# Editing a nanobody against a bacterial lysine decarboxylase

The target is the constitutive lysine decarboxylase 2 of bacteria, or a portion of it.

Target sequence: MIRQHQLPQLMLSAFDVLPEMKMTPHHAWQRQIKGEVETIELENLVGRISANMILPYPPGVPLLMPGEMITEESRAVLDFLLMLCSIGRHYPGFETDIHGAKRDEDGVYRVRVLKNDERLAR

Starting nanobody (numbered sequentially, not by an antibody scheme): QVQLQESGGGLVEAGGSLRLSCLGSGLTSSLFAKGWFRQAPGKEREFVASIDTLFGSTNYADSVKGRFTISRDNAKNTVYLQMSSLKPEDTAVYYCAGMDYDGDNVWGQGTQVTVSS

Predicted starting complex, target first:
Amino acid sequence: MIRQHQLPQLMLSAFDVLPEMKMTPHHAWQRQIKGEVETIELENLVGRISANMILPYPPGVPLLMPGEMITEESRAVLDFLLMLCSIGRHYPGFETDIHGAKRDEDGVYRVRVLKNDERLAR
Amino acid sequence: QVQLQESGGGLVEAGGSLRLSCLGSGLTSSLFAKGWFRQAPGKEREFVASIDTLFGSTNYADSVKGRFTISRDNAKNTVYLQMSSLKPEDTAVYYCAGMDYDGDNVWGQGTQVTVSS
Repeated sequence: MIRQHQLPQLMLSAFDVLPEMKMTPHHAWQRQIKGEVETIELENLVGRISANMILPYPPGVPLLMPGEMITEESRAVLDFLLMLCSIGRHYPGFETDIHGAKRDEDGVYRVRVLKNDERLAR
Repeated sequence: QVQLQESGGGLVEAGGSLRLSCLGSGLTSSLFAKGWFRQAPGKEREFVASIDTLFGSTNYADSVKGRFTISRDNAKNTVYLQMSSLKPEDTAVYYCAGMDYDGDNVWGQGTQVTVSS
């Protein structure tokens, strides 16, 4: 299915500030293949570079691309994801499928981020 | 669920050309990105080229820029690597790879490319 160019922009335009692109999705994939990733709790995502696309379904529009980072200024994106997770915990059968995040057995959603590396931080 | 199968490898003289194909089967719509990696004996697997299915962006390793071209035919579920001006240093097993939307990688079995001097 061809992804409409305007759909991600329409959904993202509901946020005042968008995530920051720190590297292309291609470069993030290369780091992921080298194993330069770690898993963190979704709540701790601010300031970390996502290793994966994060795509809630519904609606099926990516909120975060590999290589993008949520900042304090774009925290509303994270708050939205956390709201979706809360719905899933309190209303079984109404879980939002969030590609790129995994709900572990303790009920906590976790995501993969690129490791911080002092040599690669430039 | 998703399977990738490479073909088109072989023996070629330096300066020659080869076209590798990567046929996808199964739930290939689950792949975010597709690409080629290679591994020479005694070396780590290295990136060669990729194409992003969402944005259509291509990228190449510096060592192959200007000589290799990645392309795709979505109707055939196939990704190609056109290799030209081949050098003995290009000798390796070439792997087709994809990354799904959950960030997991899918690998093909590999196809041998040998470039004789």

All structures and changes in binding described here are computed, and none has been measured.

## Asparagine 59 to leucine, tyrosine 101 to histidine, aspartate 102 to phenylalanine

The model indicates that these edits together weaken the interface. In the starting nanobody, Asn59 of CDR2 lies against the target's His26, while in CDR3 Tyr101 rests on the target's Met53 and Asp102 hydrogen-bonds to its His99. Phenylalanine cannot supply that bond, but the variant has no reliable placement and no single edit can be blamed. The starting design remains the running best.

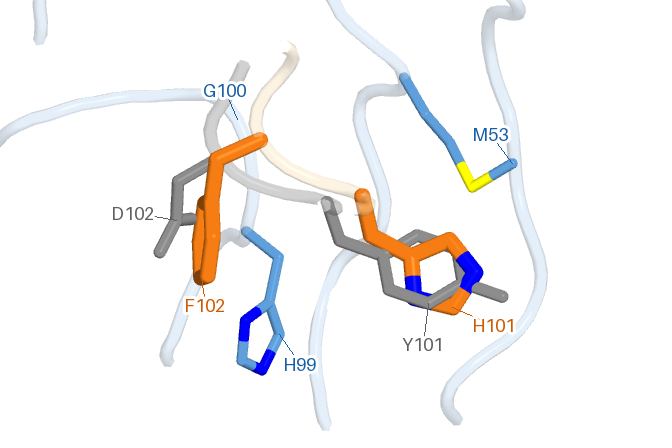
Aspartate 102 to phenylalanine and tyrosine 101 to histidine beside target Met53, His99 and Gly100, with old side chains gray, new ones orange and target residues blue. Only one of the repeated predictions is pictured each time, with dashes for its possible hydrogen bonds; the text goes by what most predictions agree on, which may be fewer bonds.

## Glycine 35 to arginine

If the binder undergoes this CDR1 edit, its complex is predicted to form far less readily. Gly35 only grazes the target's Trp29, and the variant cannot be docked with confidence. A long, charged side chain probably finds no room beside the indole ring. Glycine stays.

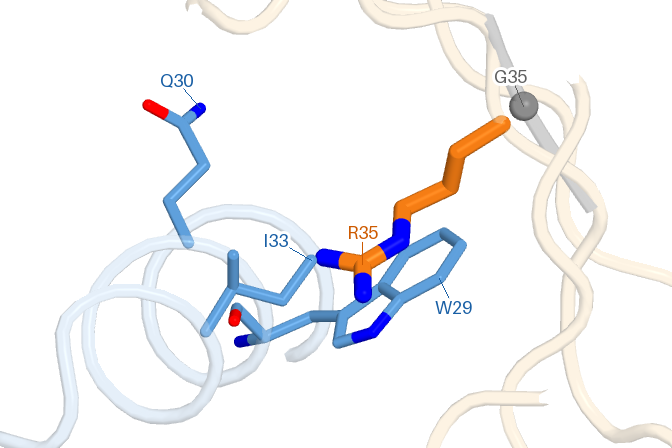
Glycine 35 to arginine, laid onto the earlier pose, with target Trp29, Gln30 and Ile33.

## Glycine 98 to aspartate

Predicted affinity following this CDR3 edit is lower. Gly98 also sits at the margin of the target's Trp29, and the variant's position is uncertain. A carboxylate may be costly to bury near that largely nonpolar ring, or the loop may need glycine's flexibility. The edit is dropped.

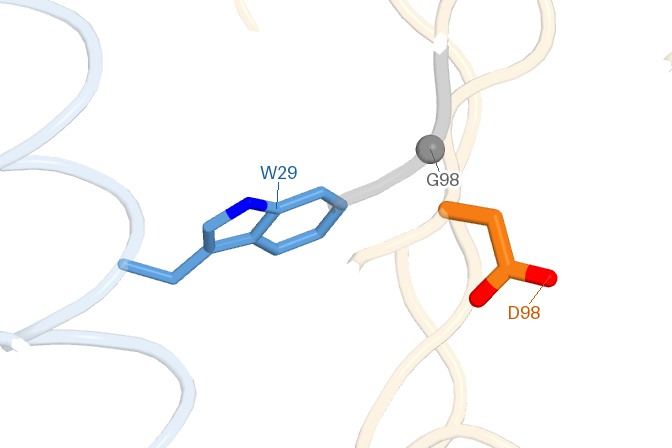
Glycine 98 to aspartate beside target Trp29.

## Glycine 103 to arginine

According to the model, this edit greatly weakens the interface. The backbone of Gly103, in CDR3, hydrogen-bonds to the target's Gln32 and Arg112, whereas the variant finds no dependable binding mode. Arginine plausibly crowds this close approach and brings like charges together. The starting design is retained.

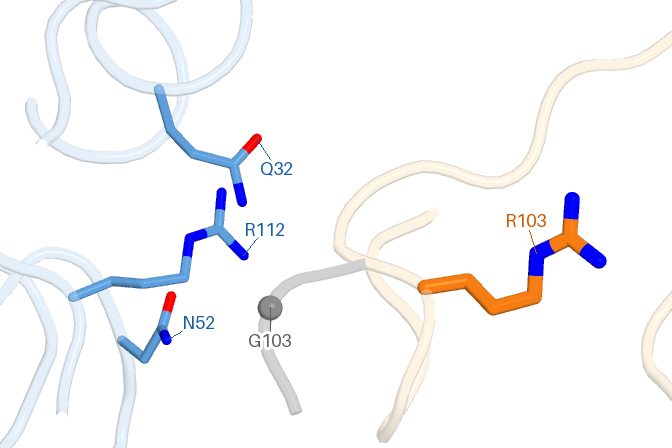
Glycine 103 to arginine, superimposed on the earlier pose, with target Gln32, Asn52 and Arg112.

## Lysine 34 to valine

With this CDR1 edit, the complex is expected to form more readily. Both lysine and valine merely brush the target's Trp29, so the contacts do not account for the gain. An indirect effect on the nanobody's own structure is possible. The Val34 design becomes the running best.

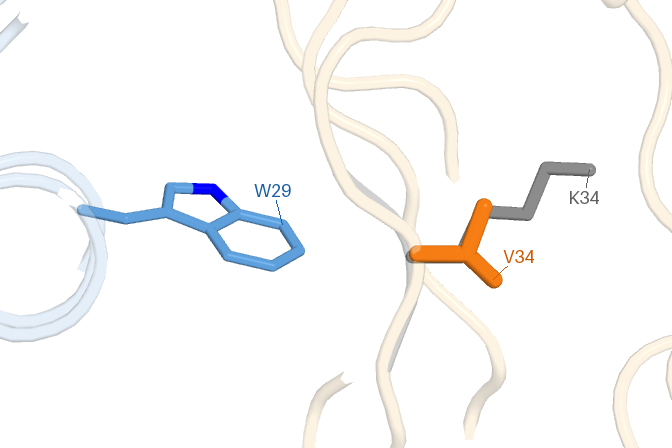
Lysine 34 to valine near target Trp29.

## Aspartate 52 to phenylalanine

Computed affinity following this CDR2 edit is higher. Asp52 has no consistent partner, whereas Phe52 settles against Pro25 and His26 on a target helix. Aromatic faces pack well with proline and histidine rings, which probably outweighs the contacts lost between binder Phe32 and target Pro25 and between binder Met99 and target Gln32. Phe52 joins Val34 in the running best.

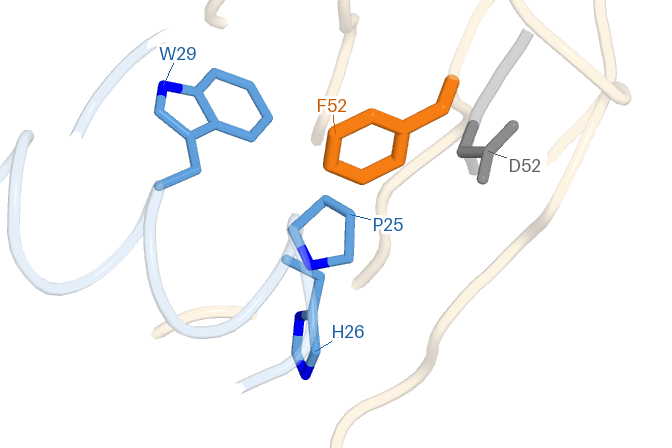
Aspartate 52 to phenylalanine with target Pro25, His26 and Trp29.

## Phenylalanine 32 to tryptophan, asparagine 59 to aspartate, aspartate 104 to threonine

The model suggests that these edits leave the interface about as strong. Trp32, in CDR1, keeps phenylalanine's contacts with the target's Met53 and Pro66 but loses Met65, and Asp59 still meets His26. In CDR3, Thr104 gives up the salt bridge to the target's Arg112.

Elsewhere, binder Ser50 and Ser57 gain hydrogen bonds to His26 and Leu54 reaches Met53, while Phe47 parts from His26. Gains and losses may cancel, and none of the edits is kept.

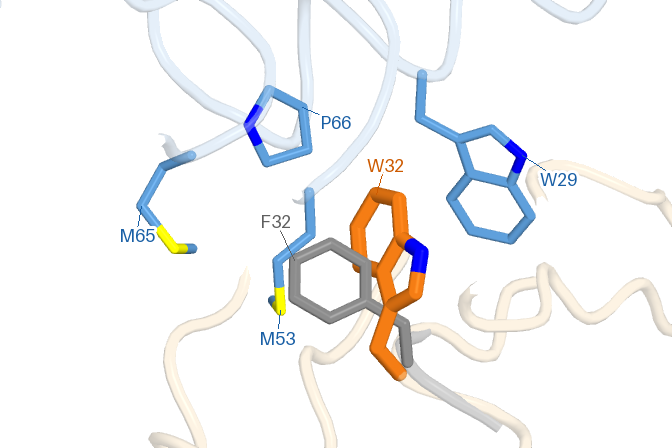
Phenylalanine 32 to tryptophan with target Trp29, Met53, Met65 and Pro66.

## Phenylalanine 52 to serine

If the binder takes this edit, its complex is predicted to form much less readily. Serine, like the original aspartate, makes no lasting contact, and the packing against the target's Pro25 and His26 disappears. This supports the inference that the position needs a large nonpolar surface. Phe52 stays.

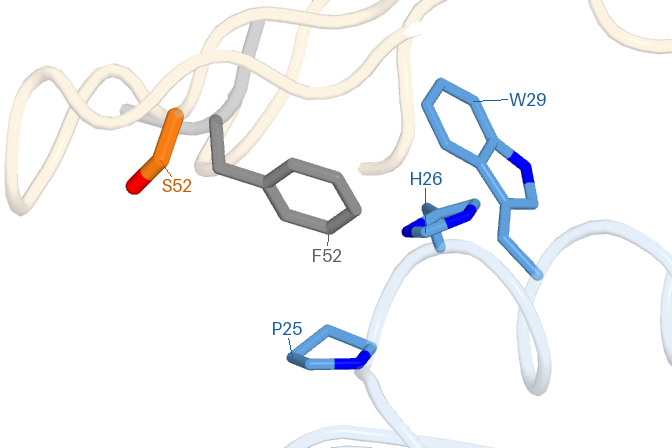
Phenylalanine 52 to serine with target Pro25, His26 and Trp29.

## Asparagine 105 to glutamate

Modelled affinity following this CDR3 edit is far lower. Asn105 hydrogen-bonds to the target's Trp29 and Gln32, and with glutamate no trustworthy arrangement emerges. An amide both donates and accepts hydrogen bonds, while the longer, charged glutamate normally only accepts them, so it probably fits these partners poorly. The running best stands.

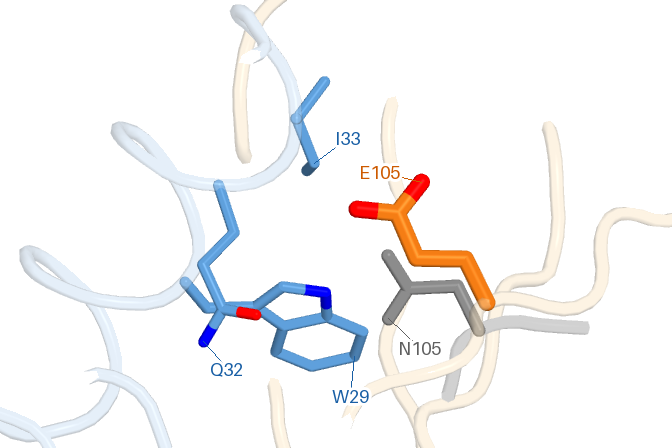
Asparagine 105 to glutamate with target Trp29, Gln32 and Ile33.

## Phenylalanine 52 to histidine, asparagine 59 to threonine, glycine 103 to threonine

In the model, this combination severely weakens the interface. The original binder residues meet the target at Pro25 and His26 (Phe52), His26 (Asn59), and Gln32 and Arg112 (Gly103), but the variant cannot be placed reliably. A more polar ring at 52 or a branched side chain at 103 could each be harmful, though their effects cannot be separated. The edits are discarded.

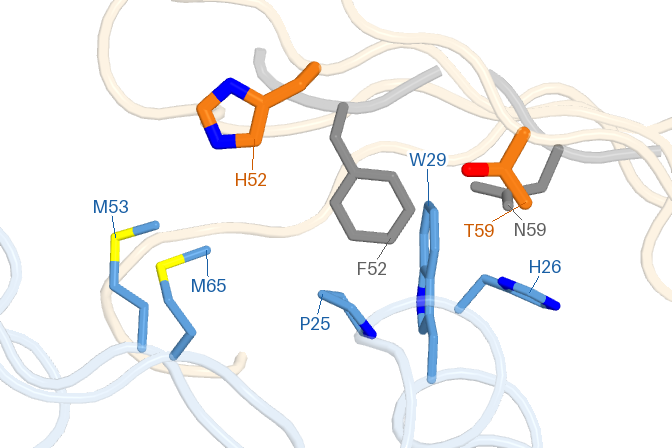
Phenylalanine 52 to histidine and asparagine 59 to threonine with target Pro25, His26, Trp29, Met53 and Met65.

## Asparagine 59 to histidine

With this edit, the complex is expected to form about as readily. Histidine lies against the target's His26 just as asparagine does, suggesting that either flat, polar group can serve here. The running best keeps Asn59.

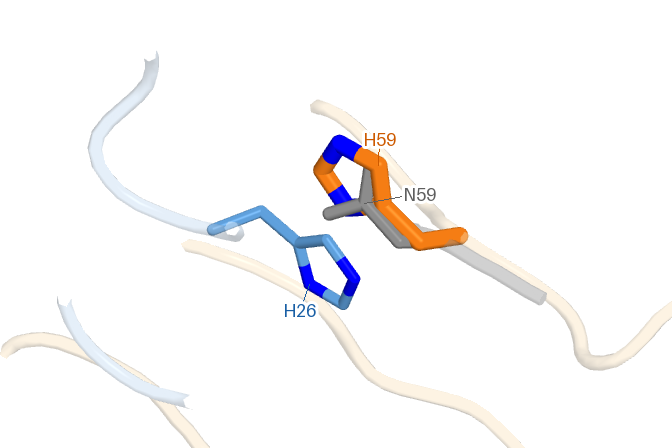
Asparagine 59 to histidine beside target His26.

## Glycine 103 to aspartate

Predicted affinity following this edit is lower. Asp103 retains the backbone bond to the target's Arg112, touches that residue and hydrogen-bonds to its Asn52, but loses the backbone bond to Gln32. Binder Ser50 and Ser57 gain bonds to His26 and Met99 reaches Asn52, while Phe32 leaves Met65 and Phe47 leaves His26.

Since both charges fare worse than glycine, the site probably favors having no side chain, even though aspartate complements Arg112. Gly103 remains.

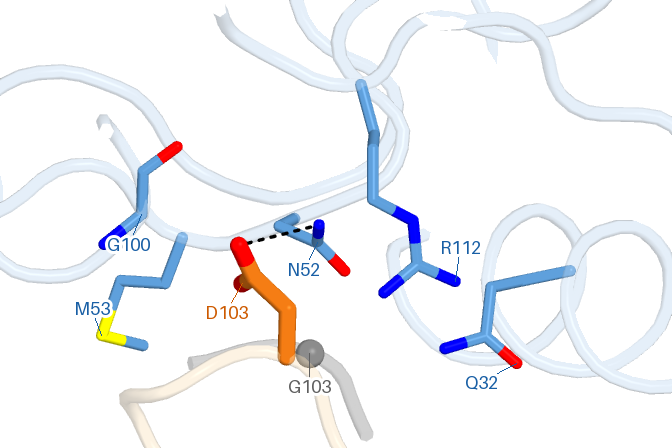
Glycine 103 to aspartate with target Gln32, Asn52, Met53, Gly100 and Arg112.

## Alanine 33 to leucine

The model indicates that this CDR1 edit strengthens the interface. Alanine reaches only the target's Trp29, whereas leucine also covers Pro25 and His26, apparently filling spare room along the helix. Binder Phe37 gains contact with Trp29, Ser50 bonds to His26, and Phe52 shifts from His26 to Met65, while Phe32 loses Met65 and Phe47 loses His26. Leu33 is carried forward with Val34 and Phe52.

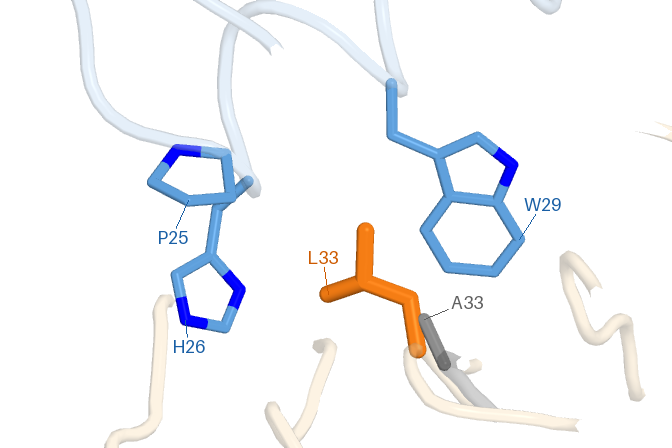
Alanine 33 to leucine with target Pro25, His26 and Trp29.

## Valine 34 to glutamate

If the binder undergoes this edit, its complex is predicted to form about as readily. Glutamate, like valine and lysine, scarcely meets the target's Trp29. Its acceptance suggests that valine's earlier advantage is not simply a matter of hydrophobicity or lack of charge. Val34 is retained.

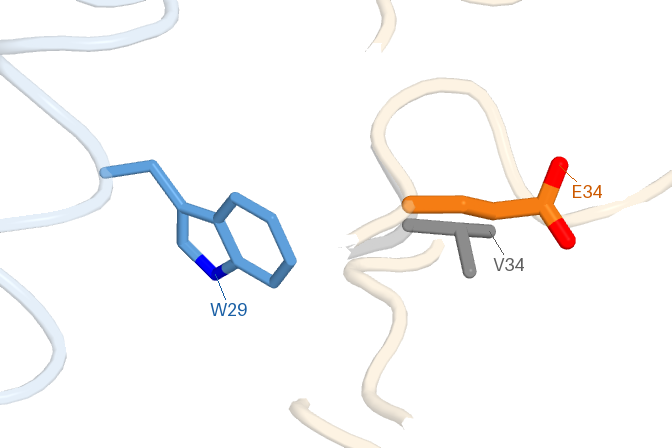
Valine 34 to glutamate near target Trp29.

## Glycine 35 to alanine, phenylalanine 52 to tyrosine, leucine 54 to phenylalanine

Computed affinity following these edits is lower. Ala35 presses more closely on the target's Trp29, and Tyr52 exchanges Met65 for Pro25 and a hydrogen bond to the His26 backbone. Phe54, in CDR2, loses leucine's marginal contact with Met53.

Binder Phe32 gains Pro25 and Met65, and Phe47 regains His26, but Leu33 loses His26, and both Phe37 and Ser50 lose Trp29. The added bulk may disturb the fit around the helix, although no edit is isolated. The running best is unchanged.

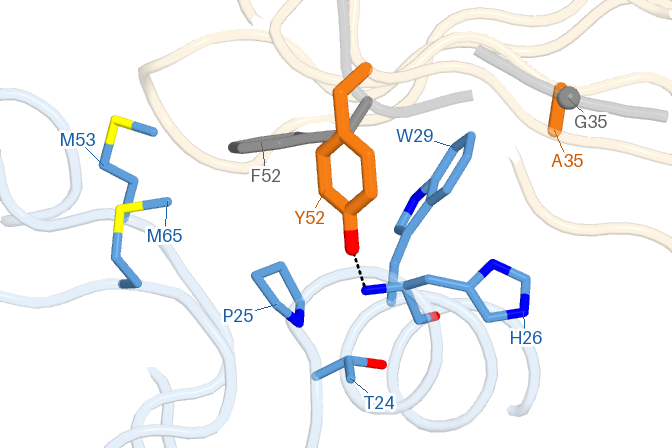
Phenylalanine 52 to tyrosine and glycine 35 to alanine with target Pro25, His26, Trp29, Met53 and Met65.

## Phenylalanine 32 to isoleucine, phenylalanine 55 to aspartate, glycine 56 to aspartate

According to the model, these edits together strengthen the interface. Ile32 keeps the target's Met53 but gives up Pro66, and CDR2 positions 55 and 56 have no persistent target contact before or after. Binder Phe52 recovers His26 and Leu54 gains Met65, so the loop may seat better, but the credit cannot be assigned to one edit. All three are kept.

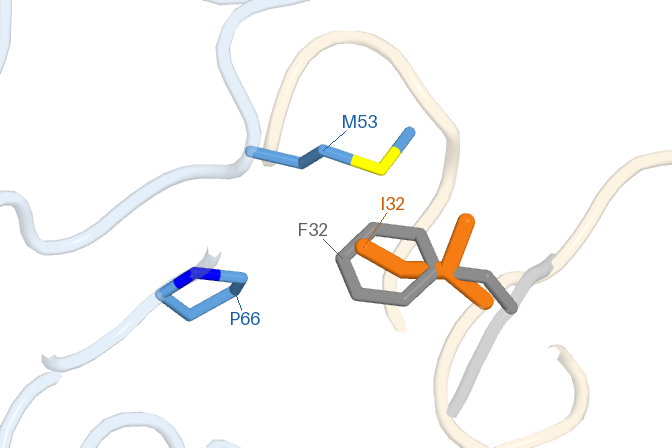
Phenylalanine 32 to isoleucine with target Met53 and Pro66.

## What the predictions favor

This last design is the best overall, with a confidently modelled interface and much stronger predicted binding than the start. It carries Ile32, Leu33, Val34, Phe52, Asp55 and Asp56.

Final sequence: QVQLQESGGGLVEAGGSLRLSCLGSGLTSSLILVGWFRQAPGKEREFVASIFTLDDSTNYADSVKGRFTISRDNAKNTVYLQMSSLKPEDTAVYYCAGMDYDGDNVWGQGTQVTVSS

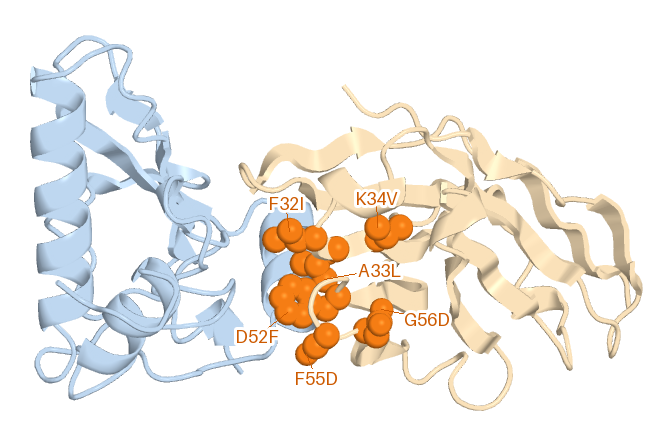
The final complex, with the target pale blue, the binder pale orange and side chains that differ from the start as orange spheres.

The predictions favor a close, largely nonpolar fit around the target helix bearing Pro25, His26, Trp29 and Ile33. Binder Leu33, Phe37, Ser50, Ala97 and Met99 surround Trp29, and framework Phe37 and Trp107 cover Ile33. The clearest gains in packing come from a larger aliphatic residue at 33 and phenylalanine at 52. Binder Ile32, Leu54 and Tyr101 extend the contact over the target's Met53 and Met65.

Polar groups complete the interface. Binder Ser50 and Ser57 bond to the target's His26, Asp102 to His99, Asn105 to Trp29 and Gln32, and the Gly103 backbone to Gln32 and Arg112. Asp104 forms a salt bridge with Arg112, though a combined variant lacking it holds level. Binder position 34 accepts valine or glutamate, and 59 accepts asparagine or histidine.

The predictions argue against charged replacements for the binder's glycines at 35, 98 and 103, against glutamate at 105, and against small polar residues at 52. They favor adding nonpolar bulk where the helix leaves room, while preserving the close approach and hydrogen bonds of CDR3.